# Mutating a minibinder against a DinB family protein

A histidine sits in a loop at the binding site, amid acidic and basic neighbours, with a ring that offers both a flat surface and hydrogen bonds. It belongs to the target, a DinB family protein from Bacteroidota, whose sequence here may cover just one domain. All structures and outcomes below are model predictions, and experiments could show something different.

Target sequence: MTYRNNGAVGALLDEYERAMRELIDVIHPLSPGTLQKVRDPHTSHADCRSIQTVLTHVVRAGLCYEIEIRRMRGEQLDYANRHQLETAEAYSEALLGVIRSAEQLFADYPDLKLEEHDRDKKIKVAWGQVYDVEQMMEHAIVHILRHRRQIERWLLADRD

Starting minibinder, 90 residues: MDDDDLDDDDDDELLRVAAERFRDRIQEALDNGDLVGAARLLVKMDEFLDEFVSSTGASSGSSAARSFRAVYRKAYRDVLLSPDFDGYWF

This is the structural model for those sequences.
């Protein structure tokens, strides 16, 4: 991983890519069977049943955060669909694809403000939070860290 | 300290005290396993800074405002990465 040179945007994207690559390192050795194993059969959240469904959610969520920012700029976009994949390699490529999509977002809007204090200009998301662009990107980063921890805990339980 | 510095000192102190109060209340909610309460405090903390900047004309780039925002970012991570966070999803 090489460091970007575009100021605060570059720093956010560097942190986002680091979080994503660390997640890829965790999932890289996993077989399709390990991905599919049902971990939480009683969860009311279908995305939390297995490593596979969590990774499908992480990819979709990452794309949807960028879609929220594009919608704020006036684009008419549908949210990303869930797209189940079958291998660690496919998920690794999809996760890096989210980073490339985020890079394209900031390339498409080089004047995009990171910080905003006028709440009428901020992004209201479906779960009730109100974000500026920096806060949305921070959420995207922390979301990867949360699900990596979830996956690591399941993998540790396998070793017992 | 001249008269121009007094307004900046008052704004800085208010932001510093507010950040500490929010941090402590969020940590208390987390210690009690109250993730909904912690999340609501995060919303209030974000609203406080936005309203403070809008109503007082305080610079959002000031050292105190940046420090407030840094406390918010750390608290945000603490809530989302809490070991008790099991059913909260974004």
């Amino acid at each position: 991983m090489t460091y970007r040179n575009n100021g605060a945007v570059g720093a956010l994207l560097d942190e986002y890519e680091r979080a994503m690559r660390e997640l890829i390192d965790v999932i890289h050795p996993l077989s399709p069977g390990t991905l599919q194993k049902v971990r939480d059969p009683h969860t009311s959240h279908a995305d939390c049943r297995s490593i596979q469904t969590v990774l499908t959610h992480v990819v979709r969520a990452g794309l949807c955060y960028e879609i929220e920012i594009r919608r704020m700029r006036g684009e008419q976009l549908d949210y990303a669909n869930r797209h189940q994949l079958e291998t660690a390699e496919a998920y690794s490529e999809a996760l890096l694809g989210v980073i490339r999509s985020a890079e394209q977002l900031f390339a498409d809007y080089p004047d995009l403000k990171l910080e905003e204090h006028d709440r009428d200009k901020k992004i209201k998301v479906a779960w009730g939070q109100v974000y500026d662009v920096e806060q949305m990107m921070e959420h995207a980063i922390v979301h990867i860290l949360r699900h990596r921890r979830q996956i690591e805990r399941w993998l540790l339980a396998d070793r017992d | 300290m001249d008269d121009d510095d007094l307004d900046d000192d008052d704004d800085d102190e208010l932001l510093r005290v507010a950040a500490e109060r929010f941090r402590d209340r969020i940590q208390e909610a987390l210690d009690n396993g109250d993730l909904v309460g912690a999340a609501r405090l995060l919303v209030k903390m974000d609203e406080f800074l936005d309203e403070f900047v809008s109503s007082t004309g305080a610079s959002s780039g000031s050292s105190a405002a940046r420090s407030f925002r840094a406390v918010y970012r750390k608290a945000y991570r603490d809530v989302l990465l809490s070991p008790d966070f099991d059913g909260y999803w974004f």

At the start, binder helix 2 lies against that histidine, H117, and the nearby target residues R119 and K122. Binder helix 3 runs along the target helix bearing H139 and V142, and the binder's tail reaches target W127 and R146. Each trial mutates the binder and is compared with the parent sequence, meaning the best design so far.

## Trial 1: D46E and R77Q

D46, in helix 2, forms salt bridges with target R119 and K122 and a hydrogen bond with Q135. R77, in helix 3, pairs with target E138 and rests against V142.

Predicted affinity is far lower, and the parent sequence stays. The model finds no reliable placement for the variant. The longer glutamate may fit the aspartate's polar network poorly, though losing the arginine could also matter.

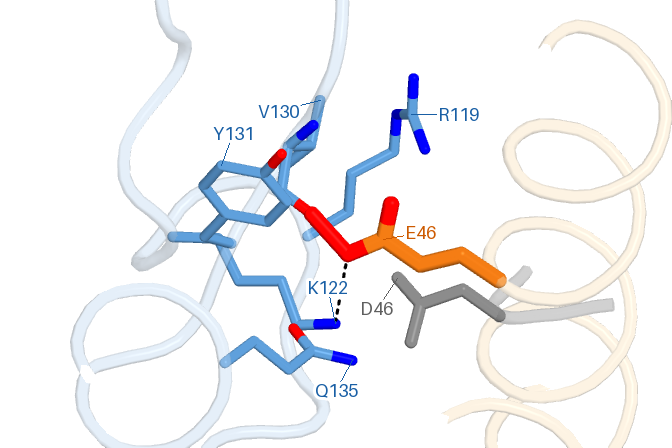
D46E with target R119, K122, V130, Y131 and Q135, showing the old side chain in gray, the new one in orange and target residues in blue. The close-ups each come from a single predicted structure, whose polar contacts are dashed; the text follows the consensus of the predictions, so the two can differ.

## Trial 2: Y76E and F85Y

Y76, in helix 3, lies against target Y131 and H139 and hydrogen-bonds to both. F85, in the tail, leans on target R146.

The pair is predicted to be very harmful and is dropped. No dependable pose emerges. Y76E is the likelier cause, since it replaces a well-engaged ring with a charge, whereas F85Y only adds a hydroxyl.

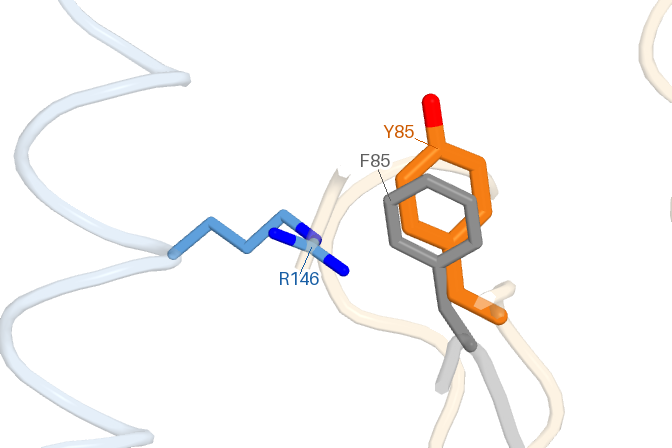
F85Y beside target R146, overlaid on the parent pose.

## Trial 3: E47D and F85S

E47, in helix 2, rests against target R119, as the F85 ring does against target R146.

This variant underperforms badly in silico and is set aside. S85 hydrogen-bonds to R146, but D47 hardly reaches R119. Binder D46 and D50 also lose their salt bridges to R119, and V53 leaves target H117. The new hydrogen bond apparently cannot make up for the lost packing and charge pairing.

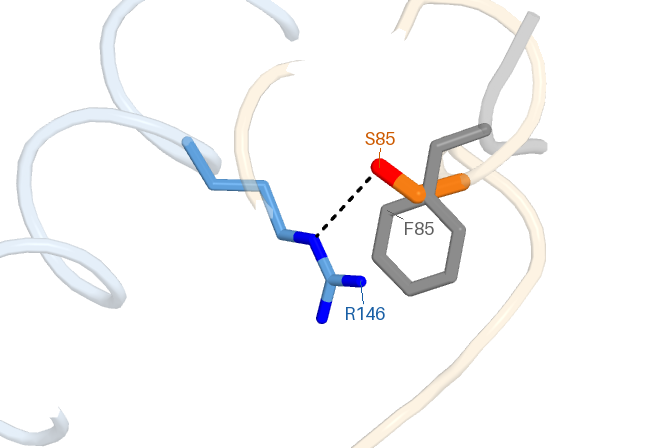
F85S beside target R146.

## Trial 4: V53I and S54M

Both positions are in helix 2, where V53 sits against target H117 and S54 only grazes it.

By the model, the variant is more likely to bind, and it becomes the parent sequence. I53 keeps the H117 contact, while M54 lies across target H117 and D118. Elsewhere, binder R73 pairs with target E15, binder Y88 meets target C48 and H57, and binder S60 leaves H117. Larger nonpolar side chains probably cover the histidine loop better, although neither mutation can be credited alone.

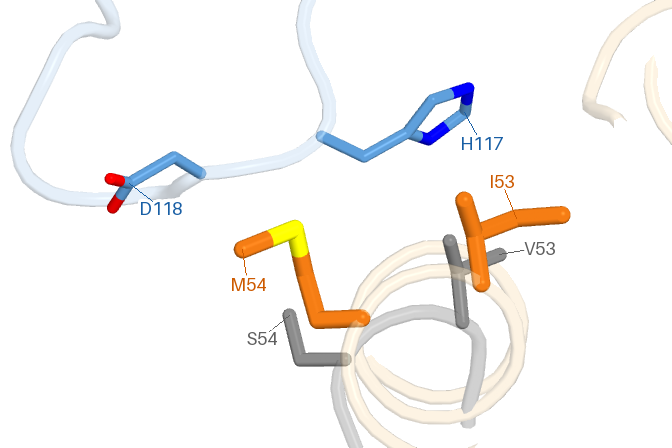
V53I and S54M with target H117 and D118.

## Trial 5: E47K and R69Q

E47 touches target R119. R69, in helix 3, forms salt bridges with an acidic cluster on the target: E115, D132 and E134.

The mutations are expected to hurt greatly and are not kept. The binder adopts a different pose, with K47 against target A11 and L12 and paired with E134, while Q69 has no lasting partner. Removing the charge that faces the acidic cluster and adding one beside R119 plausibly disfavors the original arrangement.

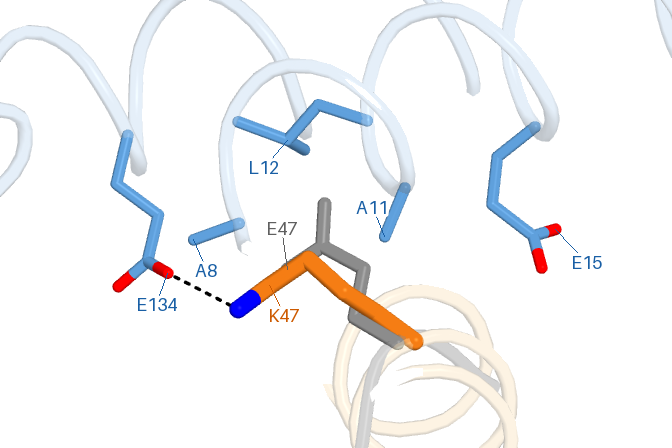
E47K with target A8, A11, L12, E15 and E134, the parent binder overlaid on the variant's pose.

## Trial 6: L80D and W89F

L80, in helix 3, makes a hydrophobic contact with target V142. W89, in the tail, just brushes target W127.

The variant is far less likely to bind, by the model, and is discarded. Its placement is uncertain. Setting a charged aspartate against valine is probably costly, though the smaller ring at 89 may contribute.

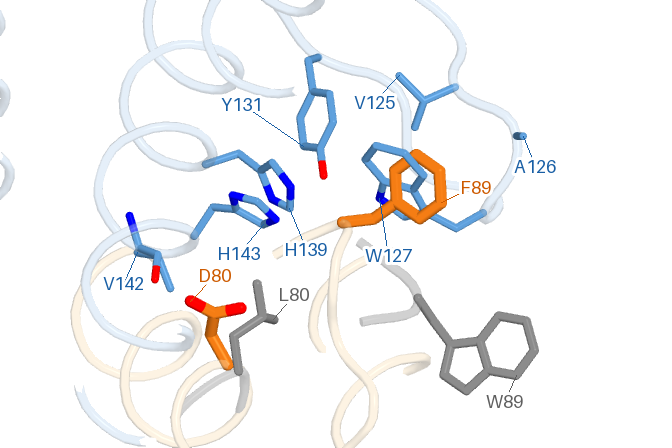
L80D and W89F overlaid on the parent pose, with target V125, A126, W127, Y131, H139, V142 and H143.

## Trial 7: E47R and P83L

E47 lies against target R119, and P83, in the loop after helix 3, against target R149.

Predicted affinity falls sharply, so the parent sequence stands. The model cannot settle on a pose. An arginine at 47 may repel R119, and replacing the proline may loosen the tail.

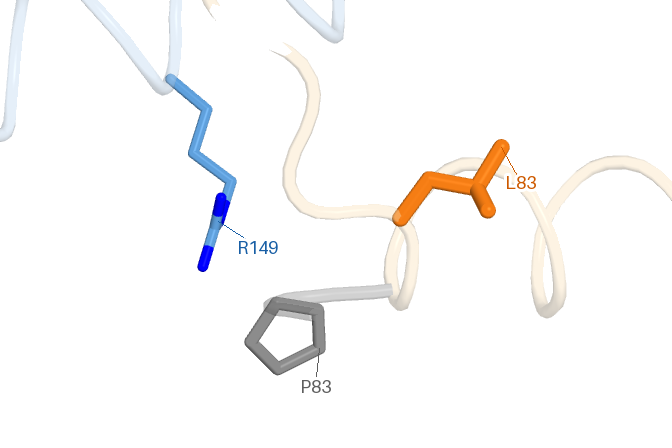
P83L beside target R149, overlaid on the parent pose.

## Trial 8: A39R and L42Y

Neither A39 nor L42, both in helix 2, touches the target consistently.

The variant outperforms the parent sequence in silico, and both mutations are carried forward. R39 lies along target Q129 and hydrogen-bonds to it, while Y42 only skims it. Binder R69 gains contact with target Q135, and binder R73 loses its bridge to target E15. Arginine's reach seems to extend the interface, but its effect is not separated from the tyrosine's.

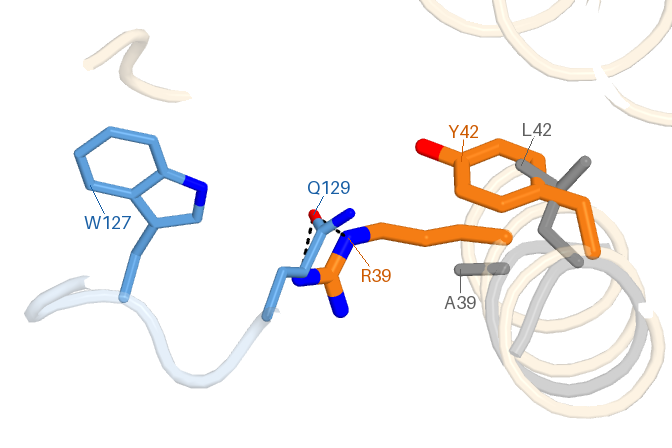
A39R and L42Y with target W127 and Q129.

## Trial 9: D46E and L49Q

D46 bonds with target R119, K122 and Q135, while L49, a turn along helix 2, presses against target H117.

Together they are predicted to be strongly harmful, and neither is retained. E46 loses the salt bridges and only brushes target Q129, V130, Y131 and Q135. Q49 leaves H117 for a faint contact with Q135. Binder R39 and R69 also let go of target Q129 and Q135, respectively. As in trial 1, side-chain length at 46 may matter as well as charge, though the lost leucine is another explanation.

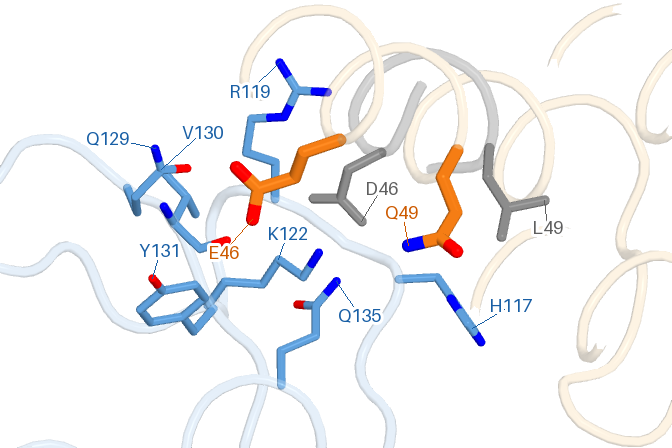
D46E and L49Q with target H117, R119, K122, Q129, V130, Y131 and Q135.

## Trial 10: R77E and P83A

In the current parent sequence, R77 rests on target V142 and P83 makes a backbone hydrogen bond with target R153.

The model rates this variant much less likely to bind, and it is dropped. The pose shifts, and neither new residue holds a contact. Binder R39 loses target Q129, and binder R69 comes off target E115. Glutamate probably covers V142 poorly and may be repelled by nearby target E138, while alanine could make the tail more flexible.

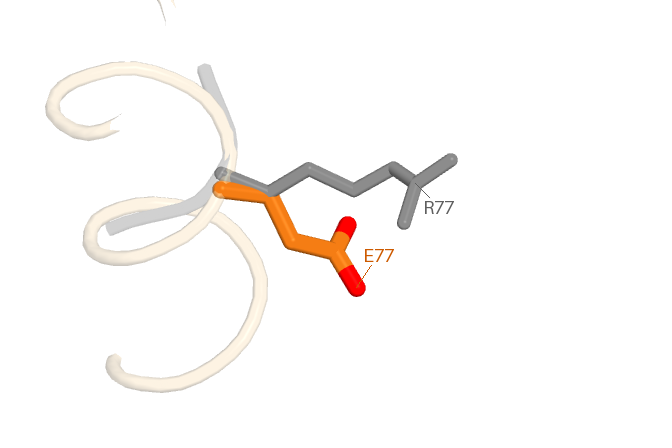
R77E, with the parent binder overlaid on the variant's pose and no target residue near enough to draw.

## Trial 11: Y76I and L81Q

Y76 engages target Y131 and H139. L81, also in helix 3, nestles among target V142, L145 and R146.

Predicted affinity is much lower, leaving the parent sequence in place. I76 has no stable contact, and Q81 has only a backbone hydrogen bond with target R149. Binder S60 picks up target E115 and H117, while binder R69 slips off E115. Isoleucine lacks tyrosine's reach and hydroxyl, and glutamine is polar, so both plausibly weaken packing along the target helix.

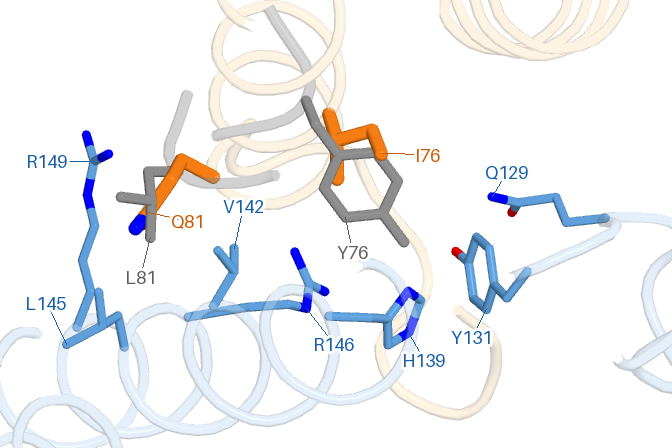
Y76I and L81Q with target Q129, Y131, H139, V142, L145, R146 and R149.

## Trial 12: W89P and F90H

At the binder's tip, W89 now grazes target H57. F90 rests on target W127 and makes backbone hydrogen bonds with Y65 and H139.

This pair is expected to hurt severely and is left behind. There is no trustworthy pose to inspect. Proline may distort the backbone that makes those bonds, and the more polar histidine may suit W127 less well.

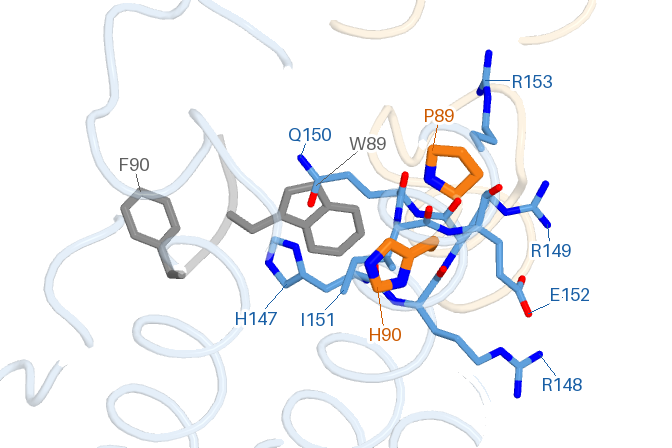
W89P and F90H overlaid on the parent pose, with target H147, R148, R149, Q150, I151, E152 and R153.

## Trial 13: Y42H and E47D

In helix 2, Y42 lightly touches target Q129 and E47 leans on target R119.

In silico, the variant underperforms by a wide margin and is not adopted. The model cannot place it reliably, and the modest contacts of the old residues do not explain so large a drop. E47D also appears in trial 3, which suggests that the shorter acid contributes.

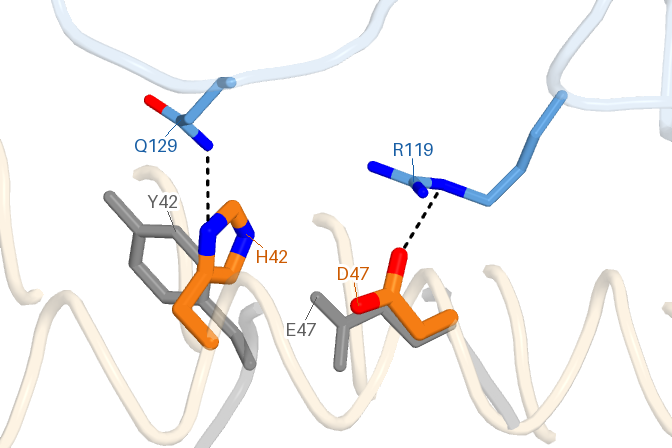
Y42H and E47D with target R119 and Q129.

## Trial 14: R66Y and R77Y

In helix 3, R66 forms a salt bridge with target E115, and R77 lies against target V142.

The mutations are predicted to be harmless but bring no clear gain, so the parent sequence is kept. Y77 preserves the V142 contact, while Y66 finds no regular partner. Binder E47 gains a bridge to target R119, and binder S60 reaches target E115 and H117. In exchange, binder R39 loses target Q129, and binder D46 loses its bridge to target K122. These changes may offset one another, and position 77 seems to need packing surface more than positive charge.

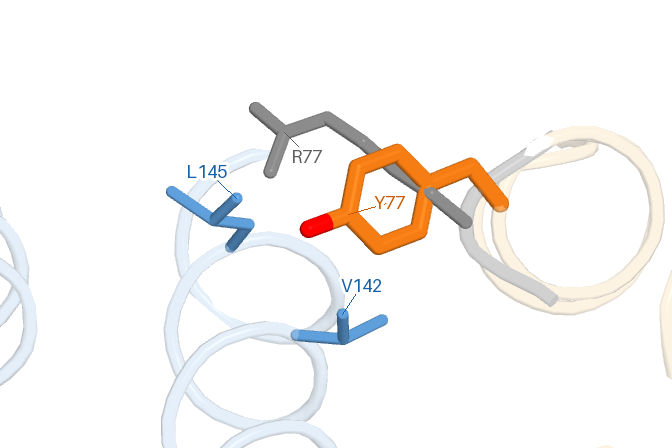
R77Y with target V142 and L145.

## Trial 15: R69N and Y76N

R69 bridges to target D132 and E134 and touches E115 and Q135. Y76 sets its ring and hydroxyl against target Y131 and H139.

Predicted affinity drops steeply, and the variant is rejected. No convincing pose is found. Asparagine is short and neutral, so it probably replaces neither the arginine's charge pairing nor the tyrosine's packing.

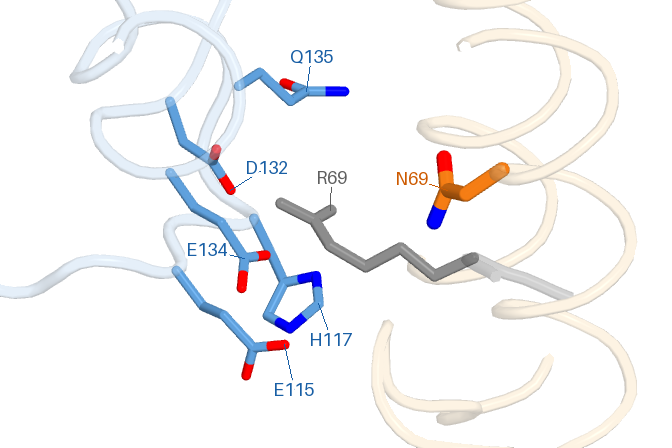
R69N with target E115, H117, D132, E134 and Q135.

## The design with A39R, L42Y, V53I and S54M

The best design overall comes from trial 8 and includes the mutations of trial 4. It far outperforms the starting design in silico, and its interface is predicted with confidence.

Final sequence: MDDDDLDDDDDDELLRVAAERFRDRIQEALDNGDLVGARRLYVKMDEFLDEFIMSTGASSGSSAARSFRAVYRKAYRDVLLSPDFDGYWF

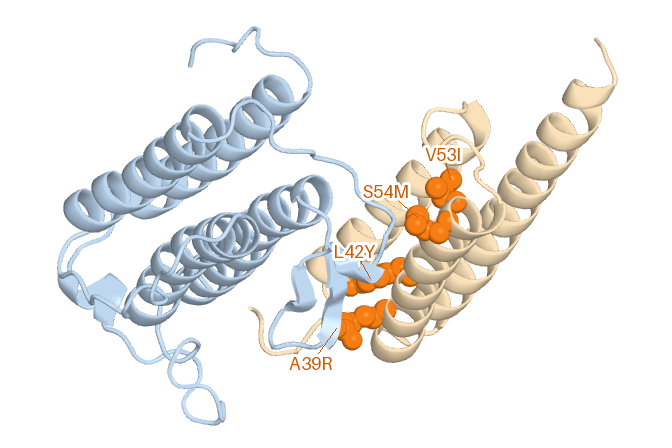
The whole final complex, with the target in pale blue, the binder in pale orange and side chains that differ from the start as orange spheres.

## What this target wants from a binder

Every trial changes a pair of residues, so preferences at single positions are inferences. On binder helix 2, the predictions favor nonpolar side chains at 49, 53 and 54 around target H117, and aspartates at 46 and 50 facing target R119 and K122. They also favor keeping binder E47, and placing R39 and Y42 together near target Q129.

On helix 3, they favor a long, positive side chain at 69 for target D132 and E134, tyrosine at 76 for target Y131 and H139, and leucines at 80 and 81 around target V142. Position 77 appears to accept arginine or tyrosine, and the salt bridge from 66 seems dispensable. In the tail, the favored design keeps P83 and W89, with phenylalanines at 85 and 90 against target R146 and W127.

The predictions disfavor positive charge at binder position 47, acids at 76, 77 or 80, and polar replacements for the interface leucines. Even swaps between aspartate and glutamate at 46 or 47 appear only in variants with much lower predicted affinity.